# Recognizing a Greasy Groove with an Acidic Edge: A Nanobody Against a Nucleotidyltransferase

The target is a nucleotidyltransferase family protein from an Elusimicrobiota bacterium; enzymes of this family transfer nucleotides onto other molecules. The site considered here poses a mixed chemical problem. Leu16, Val21, Pro22, Met25, Ile26, Pro27 and Pro32 offer a greasy, proline-rich surface, while Asp19, Glu221 and Asp224 bring negative charge and Ser62 and His63 bring polarity. A binder has to cover the first without neglecting the others.

Target sequence: MSVIILAGGNAECMRLGEDYVPKLMIPIGGKPLLEHHIEWLKAAGQDSIRLCLGVNADAVRSHFSDGSAWGVRLQYLVYQNRIGNAGMVKSLGAASLPDDTLVLLGDVWARFDLAKMFEFHRSHAGLATLALRKPVKDDGAQTVVMGPSRRVVSFPDYPSDDPEAMAAVPVWIIRRALLHHVPDEGPCSFLKDVFPAAVRAGHELYGFPVAGEALDIGTPERLDQLSRRYAKSLAA

The binder is a nanobody, a single antibody domain that reaches its target mainly through three loops, CDR1, CDR2 and CDR3. Residues are numbered sequentially along each chain. All structures and binding effects described here are computed, not measured.

Starting binder sequence: QVQLVESGGGLVQPRGSLRLSCAASGFVDSIIAMSWYRQAPGKEREMVSTIFMLYDKINYSDSVKGRFTISRDNAKNTVYLHMNSLKPEDTAVYYCNAKLLLSSPWGQGTQVTVSS

A model of the two together, with the target as the first chain:
């Protein structure tokens, strides 16, 4: 399986005073966020990672280099912000991708069992598996509704009145054939455009309710909360 | 809660050298960057140099480029400012600053005096 981390555009940097700091380099327990992602991916048997970065890619590269010190292979790619996250993945070319690709957006902290998510993905022939979590109050995440056998049925606008609604975690496994549903031009998002269009066209997508930690870390406050929680966990 | 303790200030002759140290304690694993600032009498506090703790990025003010070098020792949670070719206009109280996500604590400062 191939792994792609999308950490360009709005997800790439955090403003800290007059400095812009790569989110992937923010310390969580004294280690960069990307190191935590690498450890999590390695625990699931994934050791080859493509990093799609924009500005400040040099900071990430200066620390991680080719990834060999962490037992992985890192490939650095230029993130093309104006084509969106799905456009970015398609731009890599279907021939350069295996049948299955794990995609992570940079604004996620996730500590759920990826091996079980891979196993579930292999158990179906759908075009994607979407990690889902229980929604929280004032959730900004995309709402997703599953039907029987975890088949994704719809992507309602937030807030949703549906009691079966889940929140999307920006972690998904895609089949190469899904890329045929990514237009060649214009900005294109998996959650906003590609997944809903594939469902409307009758293609199968499946949800994977996570039984672990999955947090949106898109703000300094959420990152600080995570860092403090991680420090408490280490002291226990 | 991060605490910063500066040391290494003193009186020095023009064209001399001095090394300042800033030792951090407390939630040091949350520090993103450390900076040296200085404040001369009657002037605003100004940035001298900034170093990022987990990746290679260093900033210098134009007034110290080529003369001052910032470095870090992450094992000791300490940042150094190596000051060379000192001038009387470098006379100031030098402050250490740490940048965290939601806070930016300061040290108490250390005096550097370059005789005229």
């Amino acid at each position: 399986m191939s792994v792609i981390i999308l950490a360009g555009g709005n997800a790439e940097c955090m403003r800290l005073g007059e400095d812009y700091v790569p989110k992937l380099m923010i310390p969580i327990g004294g280690k960069p966020l990307l190191e935590h992602h690498i450890e999590w991916l390695k625990a699931a048997g994934q050791d080859s990672i493509r990093l799609c970065l924009g500005v400040n890619a040099d900071a990430v590269r200066s620390h991680f280099s080719d990834g060999s010190a962490w037992g992985v292979r890192l490939q650095y790619l230029v993130y093309q912000n104006r084509i969106g996250n799905a456009g970015m993945v398609k731009s890599l070319g279907a021939a350069s991708l295996p049948d299955d690709t794990l995609v992570l957006l940079g604004d996620v902290w996730a500590r759920f069992d990826l091996a079980k998510m891979f196993e579930f993905h292999r158990s179906h022939a759908g075009l994607a598996t979407l990690a889902l979590r229980k929604p929280v109050k004032d959730d900004g995440a995309q709402t997703v509704v599953m039907g029987p056998s975890r088949r994704v049925v719809s992507f309602p606008d937030y807030p949703s009145d549906d009691p079966e609604a889940m929140a999307a975690v920006p972690v998904w496994i895609i089949r190469r054939a899904l890329l045929h549903h990514v237009p060649d031009e214009g900005p294109c998002s998996f959650l906003k455009d590609v997944f809903p269009a594939a469902v409307r066209a009758g293609h199968e997508l499946y949800g994977f309710p996570v039984a672990g930690e999955a947090l949106d870390i898109g703000t300094p406050e959420r990152l600080d909360q995570l860092s403090r929680r991680y420090a408490k966990s280490l002291a226990a | 809660q991060v605490q910063l303790v500066e040391s290494g200030g003193g009186l020095v002759q023009p064209r001399g050298s001095l090394r300042l140290s800033c030792a951090a304690s407390g939630f040091v694993d949350s520090i993103i960057a450390m900076s040296w600032y200085r404040q001369a009498p009657g002037k605003e506090r100004e940035m001298v140099s900034t170093i990022f703790m987990l990746y290679d990025k260093i900033n210098y003010s134009d007034s110290v480029k080529g003369r001052f070098t910032i470095s870090r020792d992450n094992a000791k949670n300490t940042v150094y400012l190596h000051m060379n070719s000192l001038k009387p206009e470098d006379t100031a109280v030098y402050y250490c600053n740490a940048k965290l996500l939601l806070s930016s604590p300061w040290g108490q400062g250390t005096q550097v005096t370059v005789s005229s």

In each round, mutations are made in the parent sequence, the best design so far, and the result is compared with that parent.

## The CDR2 tyrosine and the CDR3 loop

The first round combines Tyr55Asn in CDR2 with Leu102Tyr in CDR3. The predicted effect is strongly negative, and the parent sequence stays as it was. In the parent, the binder's Tyr55 lies against the target's Pro22, Met25 and Ala59, while Leu102 covers Pro220, Glu221 and Asp224. The mutant yields no reliable model of the complex, so there are no new contacts to compare. Asparagine is smaller and more polar than tyrosine, which may suit the greasy patch poorly, but the pair cannot be separated.

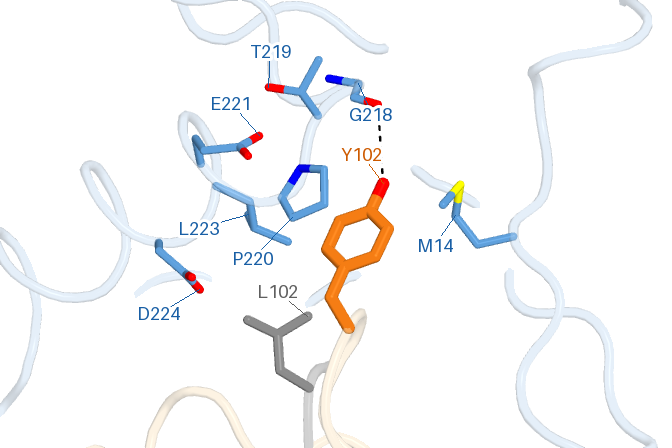
Leu102Tyr in the binder's CDR3, with the old side chain in gray, the new one in orange and target residues including Pro220, Glu221 and Asp224 in blue. Here and below, any dashes link polar atoms that lie close in one sampled model; a bond that most other predictions lack is treated as absent in the text.

The next round joins Tyr55Phe to Lys99Arg, the latter in CDR3. Predicted binding is about the same, and the parent sequence is kept. Phe55 preserves every contact of Tyr55, with the target's Pro22, Met25 and Ala59. Arg99 still packs against the target's Leu16, as Lys99 does, and its side chain adds a hydrogen bond to that residue's backbone. Elsewhere, the binder's Ile32 loses its own contact with Leu16. An aromatic ring at 55 appears to be enough for this patch, though a small effect of either mutation could be hidden by the other.

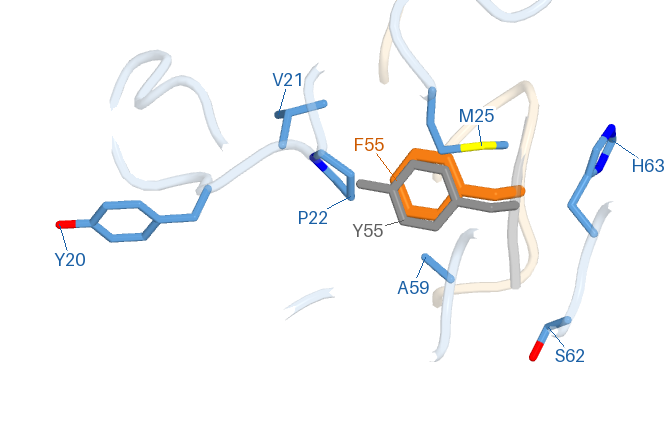
Tyr55Phe in the binder's CDR2, beside the target's Pro22, Met25 and Ala59.

## The tip of CDR2 and the CDR1 loop

Leu54Pro and Asn59Asp come together in the following round, one at the tip of CDR2 and the other just beyond that loop. They are predicted to weaken binding, so neither is carried forward. Leu54 packs against the target's Pro27 and Pro32, and its backbone hydrogen-bonds to His63; Pro54 keeps only the Pro32 contact. Asn59 grazes the target's Asp19, and Asp59 makes no lasting contact. Tyr55 also loses Pro22. The lost contacts at 54 probably contribute, but the share of each mutation is unknown.

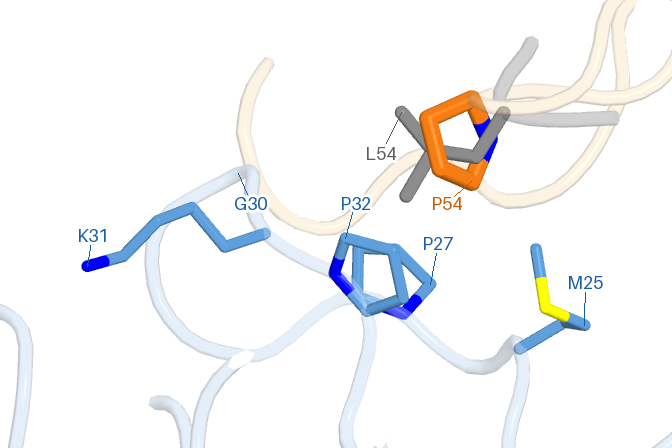
Leu54Pro in the binder's CDR2, near the target's Pro27, Gly30 and Pro32.

Attention moves to CDR1 with Asp29Met/Ala33Arg. This pair is predicted to improve binding and becomes the new parent sequence. Met29 still packs against the target's Gly29 and Gly30 but gives up the backbone-to-backbone hydrogen bond that Asp29 makes with Gly30. Ala33 has no steady target contact, whereas Arg33 forms a salt bridge with the target's Asp19. Ile32 and Lys99 both lose their packing on Leu16. The new pairing of opposite charges is a plausible source of the gain, although the two mutations are not tested apart.

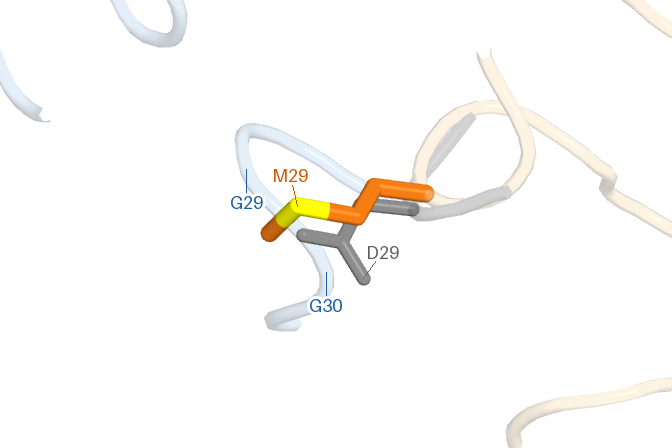
Asp29Met in the binder's CDR1, beside the target's Gly29 and Gly30.

Leu54Tyr returns to the tip of CDR2, this time alone. The mutation is predicted to strengthen binding, and it is carried forward. In the current parent, Leu54 touches the target's Pro27, Lys31 and Pro32. Tyr54 packs against Pro27, Gly30 and Pro32 and retains the backbone hydrogen bond to His63. The only loss elsewhere is the contact between the binder's Leu101 and Pro220. A likely reason is that a broad aromatic ring covers this proline-rich surface better than leucine does.

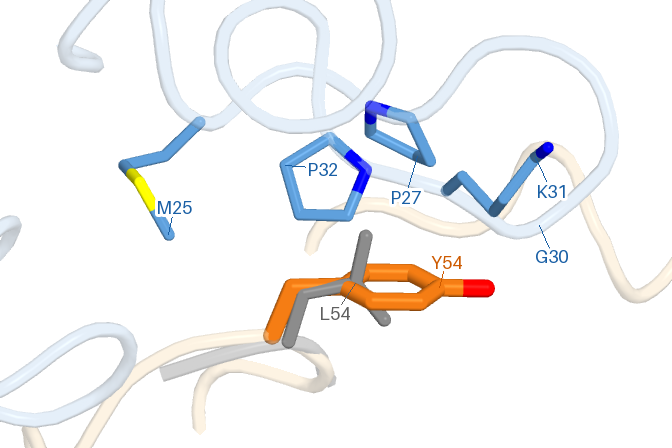
Leu54Tyr in the binder's CDR2, against the target's Pro27, Gly30 and Pro32.

## The base of CDR2

Phe52Ile and Asp56Ser alter both ends of the CDR2 contact region at once. The predicted effect is strongly negative, and the parent sequence is retained. Phe52 only grazes the target's Asp19 and Val21, and Ile52 has no steady contact. Asp56 packs against Ser62 and hydrogen-bonds to it through its backbone; Ser56 is left with a glancing touch. Tyr55 loses Pro22 as well. Two new hydrogen bonds, from Met29 to Gly30 and from Lys99 to the backbone of Leu16, do not make up for this in the prediction. The damage may come from either position or both.

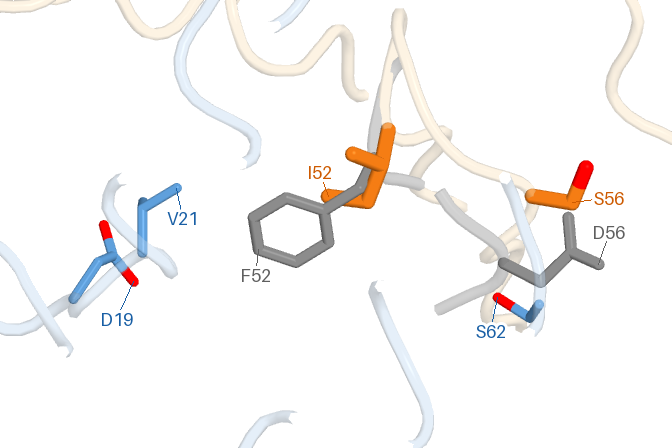
Phe52Ile and Asp56Ser in the binder's CDR2, near the target's Asp19, Val21 and Ser62.

Phe52Leu examines the first of those positions by itself. It is predicted to impair binding severely, and Phe52 stays. Leu52 loses the faint contacts with the target's Asp19 and Val21, yet Tyr55 gains packing on His63 and Lys99 gains a hydrogen bond to the backbone of Leu16. The contacts therefore do not explain so large an effect. Perhaps the bulky phenylalanine matters more for supporting the binder's own loop than for touching the target.

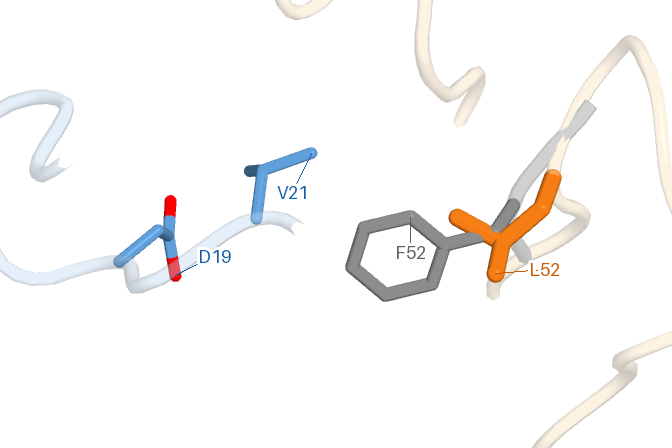
Phe52Leu in the binder's CDR2, near the target's Asp19 and Val21.

## CDR3 beside Asp19

Met29Asp/Lys99Arg restores the original residue at 29 and brings arginine back to 99, now in the presence of Arg33. Binding is predicted to improve, and both mutations enter the parent sequence. Asp29 packs against the target's Gly30 but no longer against Gly29. Lys99 already packs on Leu16 and forms a salt bridge with Asp19; Arg99 keeps both and adds a side-chain hydrogen bond to the backbone of Leu16. Arg33 now packs on Asp19 too, while Phe27 loses Ala231. The extra hydrogen bond may help, but the pair does not show which mutation matters.

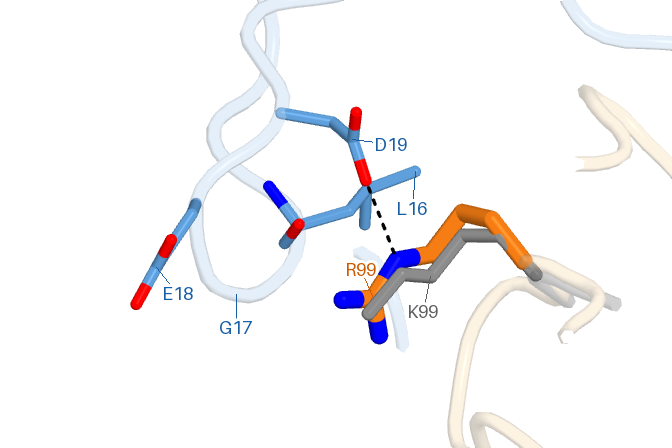
Lys99Arg in the binder's CDR3, beside the target's Leu16 and Asp19.

Arg99Thr then tests position 99 on its own. The predicted effect is strongly negative, and Arg99 is kept. Threonine merely grazes the target's Leu16, losing the salt bridge with Asp19 and the hydrogen bond to the Leu16 backbone. Phe27 picks up a contact with Arg228, and Asp29 regains Gly29 and its backbone hydrogen bond with Gly30, without rescuing the prediction. Threonine is short and uncharged, so it probably cannot replace arginine beside this acidic residue.

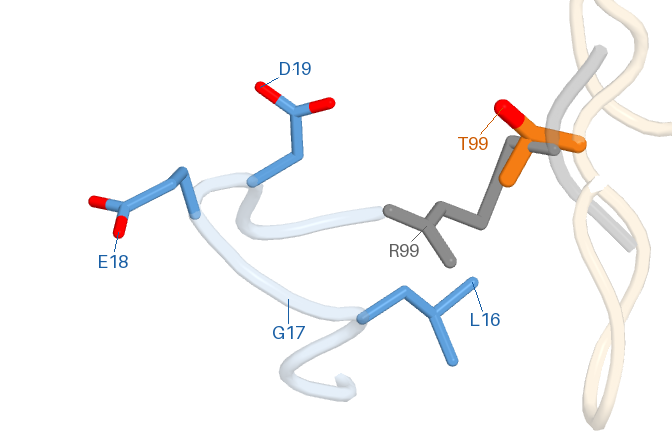
Arg99Thr in the binder's CDR3, beside the target's Leu16 and Asp19.

## The CDR2 surface and its neighbors

Phe52Val/Tyr54Asp changes the base and the tip of CDR2 together. It is predicted to weaken binding greatly, and the parent sequence stands. Phe52 makes only slight contact with the target's Asp19 and Val21, whereas Tyr54 packs on Pro27, Gly30 and Pro32 and holds His63 through its backbone. No trustworthy model of the mutant complex emerges, so the new contacts are unknown. A small, charged aspartate seems a poor substitute for an aromatic ring over prolines, but Phe52Val could also be responsible.

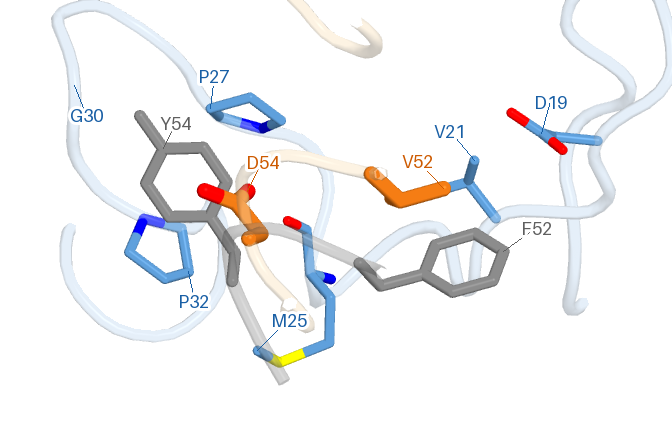
Phe52Val and Tyr54Asp in the binder's CDR2, with the target's Asp19, Val21, Pro27 and Pro32.

In Asp29Asn/Tyr55Thr, one mutation lies in CDR1 and the other in CDR2. Together they are predicted to impair binding strongly and are not carried forward. Asn29 keeps the contact with the target's Gly30. Thr55 still touches Met25 and Ala59 but loses Pro22. Phe27 gains Ala231, and the side chain of Tyr54 gains a hydrogen bond to the backbone of Gly30. The smaller, non-aromatic threonine probably covers the greasy patch less well, though the contact changes are modest for so large an effect.

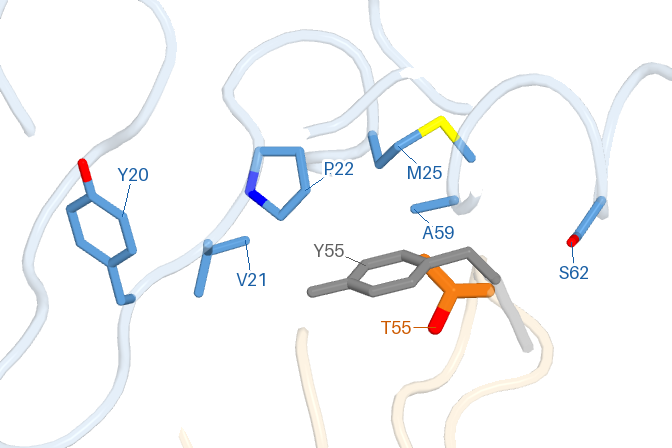
Tyr55Thr in the binder's CDR2, beside the target's Pro22, Met25 and Ala59.

Asp56Glu/Arg99Tyr pairs a longer acid in CDR2 with an aromatic residue in CDR3. The predicted effect is again strongly negative, leaving the parent sequence unchanged. Glu56 reproduces the contacts of Asp56 with the target's Ser62, including the backbone hydrogen bond. Tyr99 packs on Leu16 and Gly17 and hydrogen-bonds to their backbones, but the salt bridge with Asp19 is gone. Arg33 also stops packing on Asp19, while Leu101 gains Pro220. Loss of positive charge at 99 is the likeliest reason, with some doubt because Glu56 is present too.

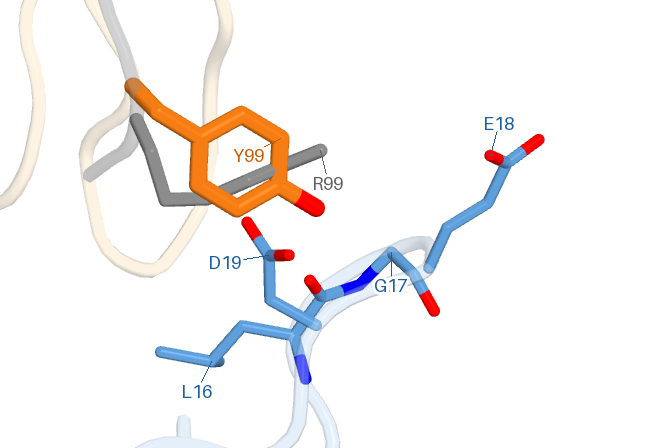
Arg99Tyr in the binder's CDR3, beside the target's Leu16, Gly17 and Asp19.

Tyr54Phe/Tyr55Lys replaces the neighboring tyrosines of CDR2. Binding is predicted to weaken greatly, so both tyrosines remain. Phe54 touches only the target's Met25, giving up Pro27, Gly30, Pro32 and the backbone hydrogen bond to His63. Lys55 leaves Pro22, Met25 and Ala59 for Ser62 and His63, with a backbone hydrogen bond to the latter. Asp56 loses its hydrogen bond to Ser62, despite new Phe27 contacts with Arg228 and Ala231. Charged lysine probably fits the greasy patch badly, but the separate effect of Phe54 is unresolved.

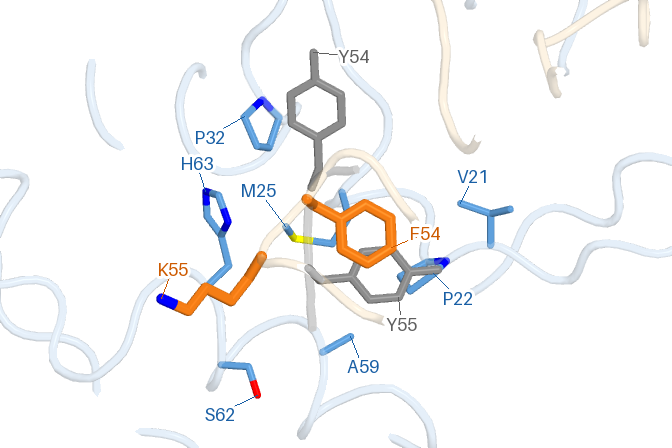
Tyr54Phe and Tyr55Lys in the binder's CDR2, near the target's Pro22, Met25, Ala59 and His63.

## CDR1 facing Asp19

Ile31Arg/Arg33His changes two nearby CDR1 residues. The pair is predicted to weaken binding, and the parent sequence is kept. Arg31 grazes the target's Pro27 just as Ile31 does. His33 replaces the salt bridge of Arg33 with a hydrogen bond to Asp19. Arg99 loses its own salt bridge with Asp19, and Asp56 no longer packs on Ser62, while Phe27 gains Ala231. Weaker charge pairing around Asp19 is a reasonable explanation, though Arg31 may contribute.

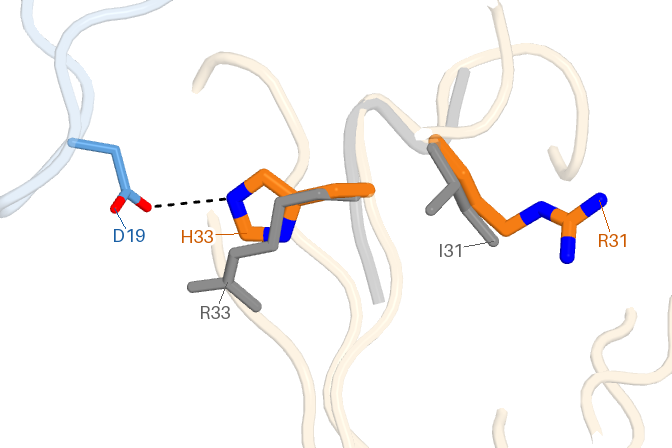
Ile31Arg and Arg33His in the binder's CDR1, near the target's Asp19.

The best design is therefore the parent sequence that entered this round. It differs from the starting binder by Ala33Arg, Leu54Tyr and Lys99Arg, and is predicted to bind far better.

Best binder sequence: QVQLVESGGGLVQPRGSLRLSCAASGFVDSIIRMSWYRQAPGKEREMVSTIFMYYDKINYSDSVKGRFTISRDNAKNTVYLHMNSLKPEDTAVYYCNARLLLSSPWGQGTQVTVSS

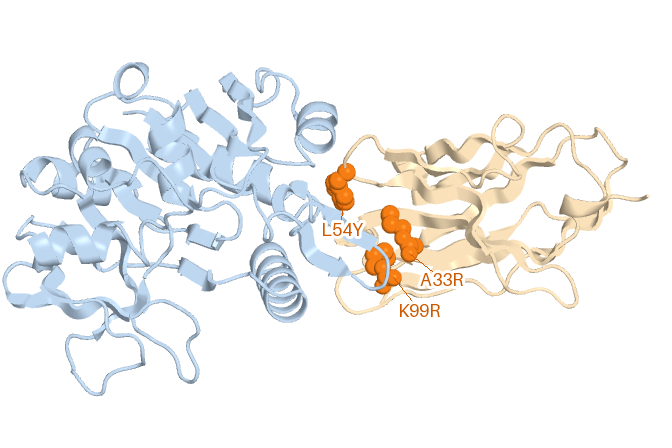
The whole complex, with the target in pale blue, the binder in pale orange and the side chains that differ from the start as orange spheres.

## What this target wants from a binder

The predictions favor positive charge facing the target's Asp19. Arginine at 99 has the clearest support, since threonine alone is strongly unfavorable there and tyrosine also fares badly, though in a pair. Lysine is workable. Arginine at 33 appears helpful, but it is always tested with a partner.

Over the greasy, proline-rich surface, the predictions favor aromatic side chains. Tyrosine at 54 beats leucine in a direct test; proline, aspartate and phenylalanine appear only in unfavorable pairs. At 55, tyrosine or phenylalanine seems suitable, whereas asparagine, threonine and lysine all occur in strongly unfavorable combinations.

Phenylalanine at 52 is worth keeping despite its slight target contact: leucine alone is strongly unfavorable, and isoleucine and valine also fare badly in pairs. Aspartate at 56 reaches Ser62 and is a sensible choice to retain, but its importance is never isolated. The same caution applies to position 29 and to Leu102. What the predictions advise against is removing positive charge near Asp19, or placing small or charged side chains where an aromatic ring covers the greasy surface.